Design review of a minibinder against methionine aminopeptidase

Target, methionine aminopeptidase from Pseudomonadota (possibly a single domain): MKSCATASRDDAKHLKDGDIVNIDVTVIKDEYHGDTSKMFIVGKPTILGERLCRVTQESLYLGIKMVKPGIRLRTIGAAIQKYAEGEGFSVVREYCGHGIGRGFHEEPQVLHYDADDGGVVLQPGMTFTIEPMLNAGDYRIRIMKDGWTVKTKDRSLSAQYEHTIVVTENGCEILTLRKDDTIPAIITHDA

Starting binder, 65 residues: QNFDDYEKRLIENAKEFAFEIAQKLRPDKESEAKVEIQDLFGRSDFAFRLEGRKVGENELEFVIV

Folding the sequences together gives this model.
């Protein structure tokens, strides 16, 4: 078992009030995959933890709302980054969304900040994840000496939300929408 | 398996979350769900994984792996 995001990395630690925990679900069947995650707050929330989780989810929603045929892929990351940094948080660089297809990870990489996207333009039928991970402090992370433990460089909190979406003829559909989401499953843009 | 109250509630939430997604994406009865519960960024000292298997038309059974 792992400790919470606010706690030390000691193996003996248990969850405590205010800890934030990511739950990541992958559903696999034959030709289709769905990948989604959300945050849960343990017990009584802290102000910072609750705000970080809320802003992370809203950044995901803003990225999703940019999706339609004809936009550059980087537009998604630009929207996410602008909102997150405007709220005083930062976007982790090392992890990105990805294309999802028949049983394996596919291109493209979906960055959550504005950067070179190789000229990718969204087309109907493209299916991919958007999964911003925000830090309450600096965006940098470190891989520890064991080669697999990752921590924020300044030990600040981090949160992540993820949806799988498909580009439609005039917008997108969120394939992993839940009852507790506050965004519609089908988003349309005027032609 | 000495889960405290917080861990039990998280496991229950994770099962409900996984069931909701499995029903939405694959309403037929054959699906596999993989669940990770963890703090982010190197908290390998708290994590567990669930695997969901169908046991009936409207029922997934989860085991900790």
């Amino acid at each position: 078992m792992k400790s919470c995001a606010t706690a030390s990395r000691d193996d003996a630690k248990h969850l405590k009030d205010g800890d934030i925990v990511n739950i990541d679900v992958t559903v696999i069947k034959d030709e289709y995959h769905g990948d989604t995650s959300k945050m849960f707050i343990v017990g009584k929330p802290t102000i910072l933890g609750e705000r970080l989780c809320r802003v992370t989810q809203e950044s995901l929603y803003l990225g999703i709302k940019m999706v339609k045929p004809g936009i550059r892929l980087r537009t998604i990351g630009a929207a996410i980054q602008k909102y997150a940094e405007g709220e005083g948080f930062s976007v982790v660089r090392e992890y990105c969304g990805h294309g999802i297809g028949r049983g394996f990870h596919e291109e493209p990489q979906v960055l959550h900040y504005d950067a070179d996207d190789g000229g990718v333009v969204l087309q109907p039928g493209m299916t991919f994840t958007i999964e911003p991970m925000l830090n309450a402090g600096d965006y940098r992370i470190r891989i520890m000496k064991d080669g697999w433990t990752v921590k924020t460089k300044d030990r600040s909190l981090s949160a992540q939300y993820e949806h799988t979406i498909v580009v439609t003829e005039n917008g997108c559909e969120i394939l992993t929408l839940r009852k507790d989401d506050t965004i519609p499953a089908i988003i349309t843009h005027d032609a | 398996q000495n889960f405290d109250d917080y861990e039990k509630r998280l496991i229950e939430n994770a099962k409900e979350f996984a069931f909701e997604i499995a029903q939405k994406l694959r309403p037929d009865k054959e699906s596999e769900a993989k669940v990770e519960i963890q703090d982010l960024f190197g908290r390998s000292d708290f994590a567990f994984r669930l695997e969901g298997r169908k046991v009936g038309e409207n029922e997934l059974e989860f085991v900790i792996v």

The site centres on an exposed target strand. The binder's first strand pairs with it through backbone hydrogen bonds, while the binder's helix covers the target's Val21, Ile23, Val25, Val27 and Phe40. The binder loop that follows the paired strand reaches toward target Val150 and Ser158.

Structures and outcomes alike are computed predictions, with no experiment to confirm them. Each design is made from, and compared with, the best one so far, called the parent.

1. Glutamine goes in place of Glu20, a helix residue that lies against target Arg178 and hydrogen-bonds to the backbone of target Lys179. Predicted binding strength seems lower than for the parent, which stays. Gln20 makes no lasting contact, so the negative charge probably helps hold the side chain beside this basic patch.

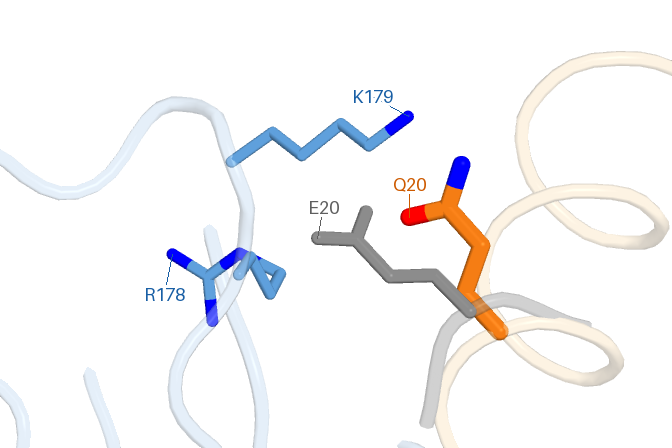
Glutamine (new side chain, orange) in place of Glu20 (old side chain, gray), with target Arg178 and Lys179 in blue. Here and below, any dashes link polar atoms that lie close in one sampled model; only those that persist from model to model count as bonds in the text.

2. Glutamate goes in place of Ala33, which sits on the paired strand and only grazes target Thr26 and Val27. The binder ends up binding worse in the prediction, and alanine stays. The new side chain cannot be placed reliably, so a poor match between its charge and the nonpolar Val27 is only a tentative explanation.

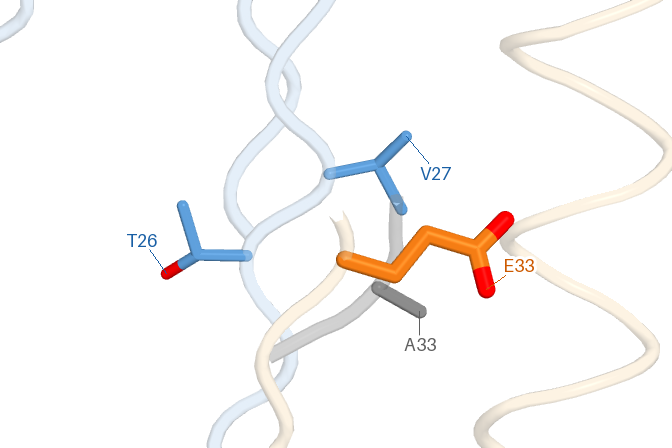
Glutamate in place of Ala33, with target Thr26 and Val27.

3. Serine goes in place of Phe41, a loop residue whose contacts include target Tyr95, Met133, Ile141 and Val150. This variant shows greatly improved predicted binding and becomes the parent. The pose shifts: Ser41 hydrogen-bonds to target Asp19, and binder Glu7 to target His14 and the Leu15 backbone. Despite its extensive contacts, the ring may have held the binder in a less favorable position than a small polar side chain allows.

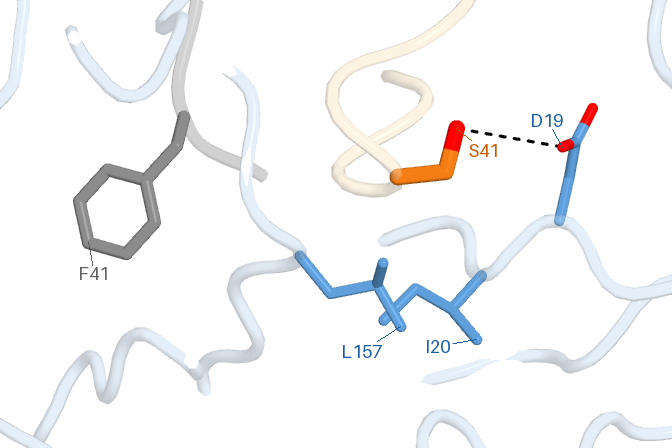
Serine in place of Phe41, with the old binder overlaid on the new pose and target Asp19, Ile20 and Leu157 drawn.

4. Aspartate goes in place of Asn13, a helix residue that brushes target Phe40. Computed affinity holds steady, and the parent is retained. Asp13 rests against Phe40 and the binder loop gains hydrogen bonds, but binder Leu10 and Leu25 lose contact with target Ile23 and Leu175, respectively. These changes may cancel.

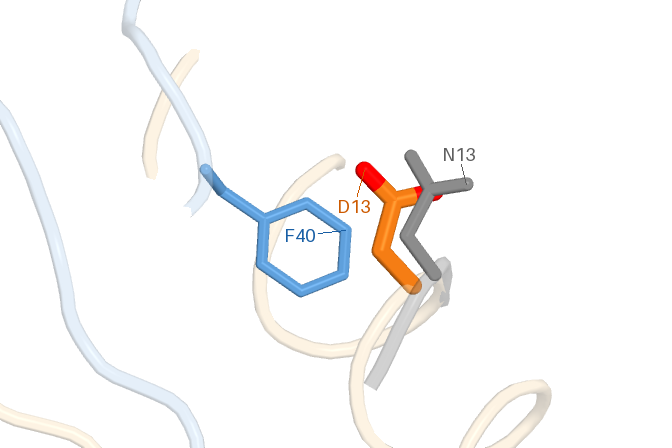
Aspartate in place of Asn13, with target Phe40.

5. Leucine goes in place of Ala33, the strand residue just within reach of target Thr26 and Val27. Modelled binding strength seems higher than for the parent, and the replacement is carried forward. Leu33 settles against Val27, although binder Glu7 and Ala22 give up some contacts. Since glutamate fares worse here, the benefit likely comes from nonpolar bulk beside the valine.

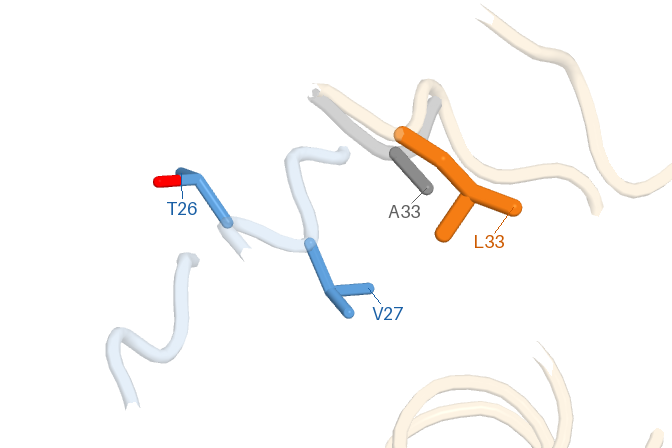
Leucine in place of Ala33, with target Thr26 and Val27.

6. Phenylalanine goes in place of Gln38, a strand residue that pairs with target Asn22, touches target Trp148 and hydrogen-bonds to the backbone of target Val150. The binder is predicted to end up binding far worse, so glutamine stays. Phe38 keeps only the backbone pairing, and binder Glu36 also loses Trp148. The ring cannot supply glutamine's side-chain hydrogen bond, which probably ties the strand to this neighbouring part of the target.

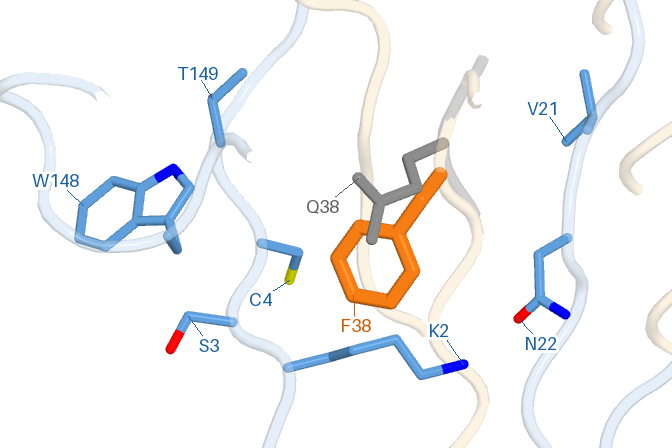
Phenylalanine in place of Gln38, with target residues including Val21, Asn22, Trp148 and Thr149.

7. Isoleucine goes in place of Phe46, a loop residue resting on target Leu15. The variant shows essentially unchanged predicted binding and is not kept. Ile46 meets the same leucine, as does binder Tyr6 now, suggesting that this contact can be made without an aromatic ring at position 46.

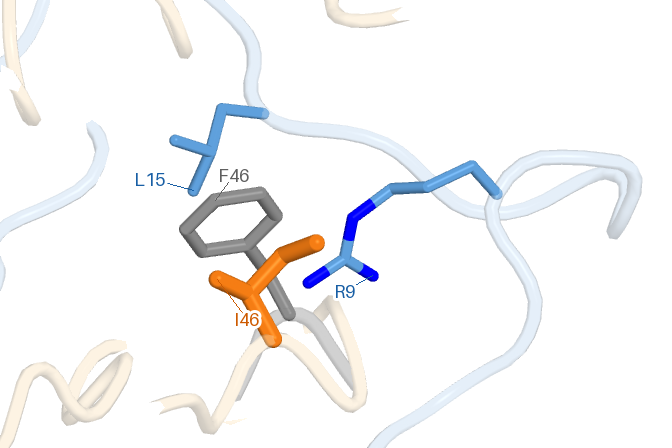
Isoleucine in place of Phe46, with target Arg9 and Leu15.

8. Isoleucine goes in place of Leu40, a loop residue that makes backbone hydrogen bonds with target Ile20 and Ser158 and touches target Asn22, Met39 and Ala159. Expected affinity goes down sharply, and the parent stands. Ile40 bonds to the backbone of target Thr152 instead, and binder Ser41 loses target Asp19. Isoleucine branches next to the backbone, which may disfavor the loop shape that supports the parent's bonds.

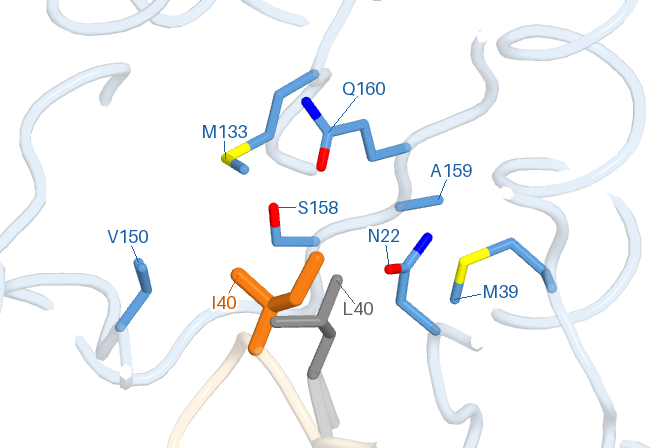
Isoleucine in place of Leu40, with target residues including Asn22, Met39, Met133, Val150 and Ser158.

9. Histidine goes in place of Ser41, the loop's hydrogen-bond partner for target Asp19. Predicted binding strength seems far lower than for the parent, so serine stays. His41 lies against target Ser156 and Leu157 instead, and binder Leu40 loses its backbone bond to target Ile20. With phenylalanine also faring poorly, a ring appears too large for the arrangement beside Asp19, even when polar.

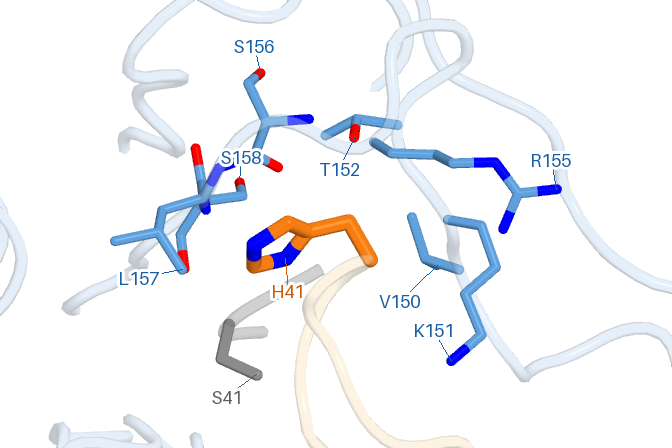
Histidine in place of Ser41, with the old binder overlaid on the new pose and target residues including Ser156, Leu157 and Ser158.

10. Glycine goes in place of the binder's Arg9, a helix residue with no consistent target contact. In the model, the binder ends up binding about as well as before, and the parent stays. Gly9 makes no lasting contact either, and glycine's usual cost to a helix does not show in this comparison.

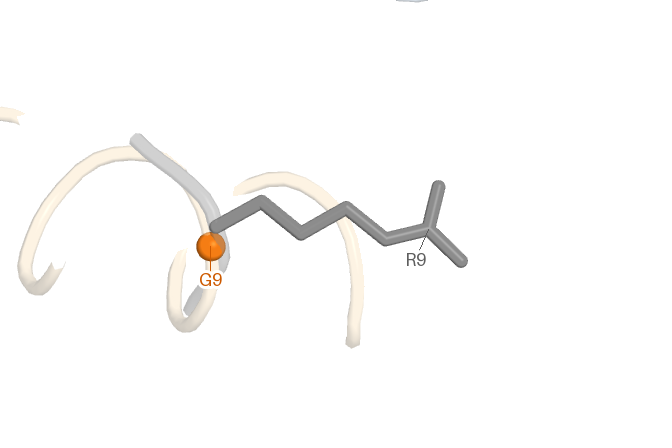
Glycine in place of binder Arg9, with no target residue near enough to draw.

11. Arginine goes in place of Gln1, at the binder's N-terminus, where it has no stable hold on the target. This variant shows much the same computed binding and is set aside. Arg1 likewise finds no regular partner, which probably explains the result.

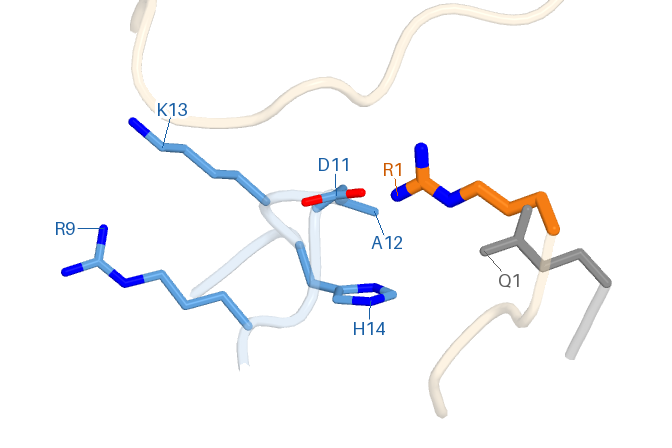
Arginine in place of Gln1, with target Arg9, Asp11, Ala12, Lys13 and His14.

12. This design has glutamate in place of Asp4 and phenylalanine in place of Asp39. Asp4, in the opening loop, has no lasting contact, while Asp39 ends the paired strand, touching target Leu15 near the like-charged target Asp19. Predicted affinity goes down steeply, and neither replacement is kept. Glu4 stays unengaged and Phe39 meets target Leu15, Asp19 and Val21, but binder Gln38, Leu40 and Ser41 lose their hydrogen bonds to target Val150, Ile20 and Asp19, respectively. The ring may displace the loop, though neither replacement is tested alone.

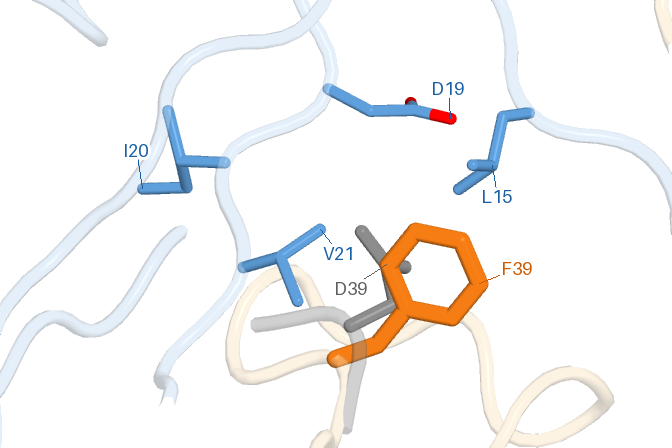
Phenylalanine in place of Asp39, with target Leu15, Asp19, Ile20 and Val21.

13. Lysine goes in place of Leu40, the loop residue whose backbone pairs with target Ile20 and Ser158. Modelled binding strength seems level with the parent, and leucine stays. Lys40 preserves that pairing, still touches target Asn22 and Met39, and adds a hydrogen bond to the backbone of target Val150. Lysine, like leucine, is unbranched at its first side-chain carbon, so the contrast with isoleucine suggests that shape matters more than charge here.

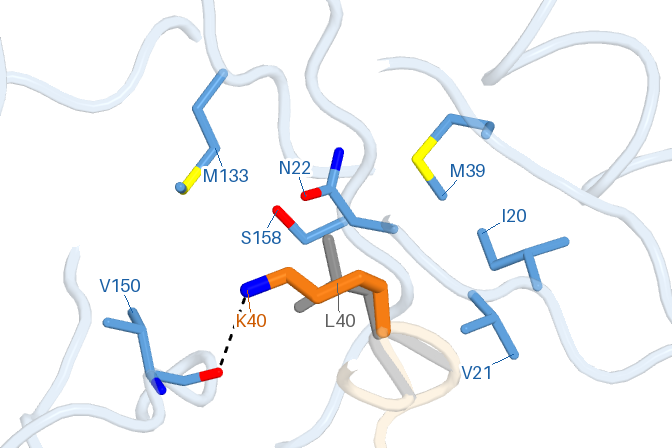
Lysine in place of Leu40, with target residues including Ile20, Asn22, Met39, Val150 and Ser158.

14. This design has methionine in place of Leu10 and valine in place of Phe48. Leu10, in the helix, covers target Val21, Ile23 and Phe40, while Phe48, on the second strand, skims target Trp148. The binder ends up with better predicted binding, and both replacements are carried forward. Each new residue keeps its predecessor's contacts. Elsewhere, binder Asp4 and Glu7 settle against target His14, and binder Tyr6 trades target Lys16 for Leu15. Flexible methionine may let the helix seat better, but the gain cannot be assigned to either replacement.

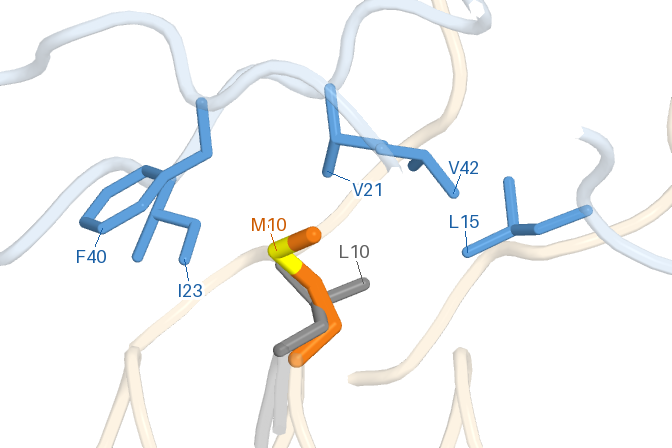
Methionine in place of Leu10, with target Leu15, Val21, Ile23, Phe40 and Val42.

15. Asparagine goes in place of Asp4, the opening-loop residue that now touches target His14. Computed affinity holds steady, and aspartate stays. Asn4 hydrogen-bonds to the backbone of target Leu15 instead, apparently an even exchange at the edge of the interface.

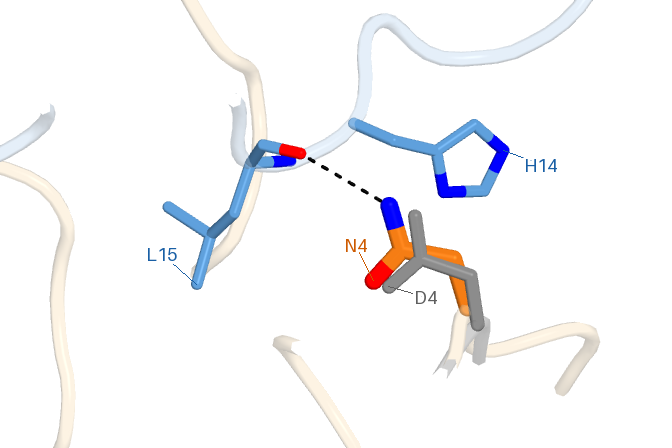
Asparagine in place of Asp4, with target His14 and Leu15.

The best overall is design 14, which differs from the start by Met10, Leu33, Ser41 and Val48. Its interface is modelled with confidence, and its predicted binding is far better than the starting binder's.

Final sequence: QNFDDYEKRMIENAKEFAFEIAQKLRPDKESELKVEIQDLSGRSDFAVRLEGRKVGENELEFVIV

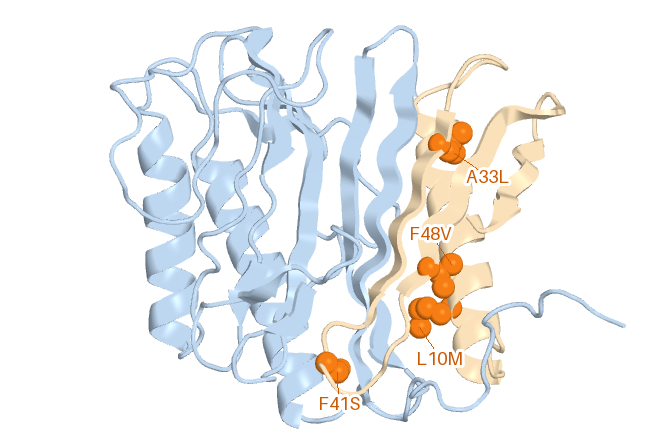
The whole final complex, with the target pale blue, the binder pale orange and the side chains that differ from the start as orange spheres.

The predictions favor a binder that pairs with the target strand from Ile20 to Ile28 and covers its nonpolar face, here with binder Met10, Phe17, Ile21, Leu25, Leu33, Val35 and Ile37. Of these positions, only 10 and 33 are varied. Position 33 prefers leucine to alanine or glutamate, and Met10 is supported only together with Val48. Binder position 20 prefers glutamate to glutamine beside target Arg178 and Lys179.

The largest predicted effects involve binder positions 38 to 41. They favor a hydrogen-bonding glutamine at 38, leucine or lysine at 40, and a small polar serine at 41 facing target Asp19. The replacements tried singly at binder positions 1, 4, 9, 13 and 46 matter little. The predictions argue against rings at 38 or 41, possibly also at 39, and against branching next to the backbone at 40. In this stretch, preserving hydrogen bonds appears to count for more than adding nonpolar contact.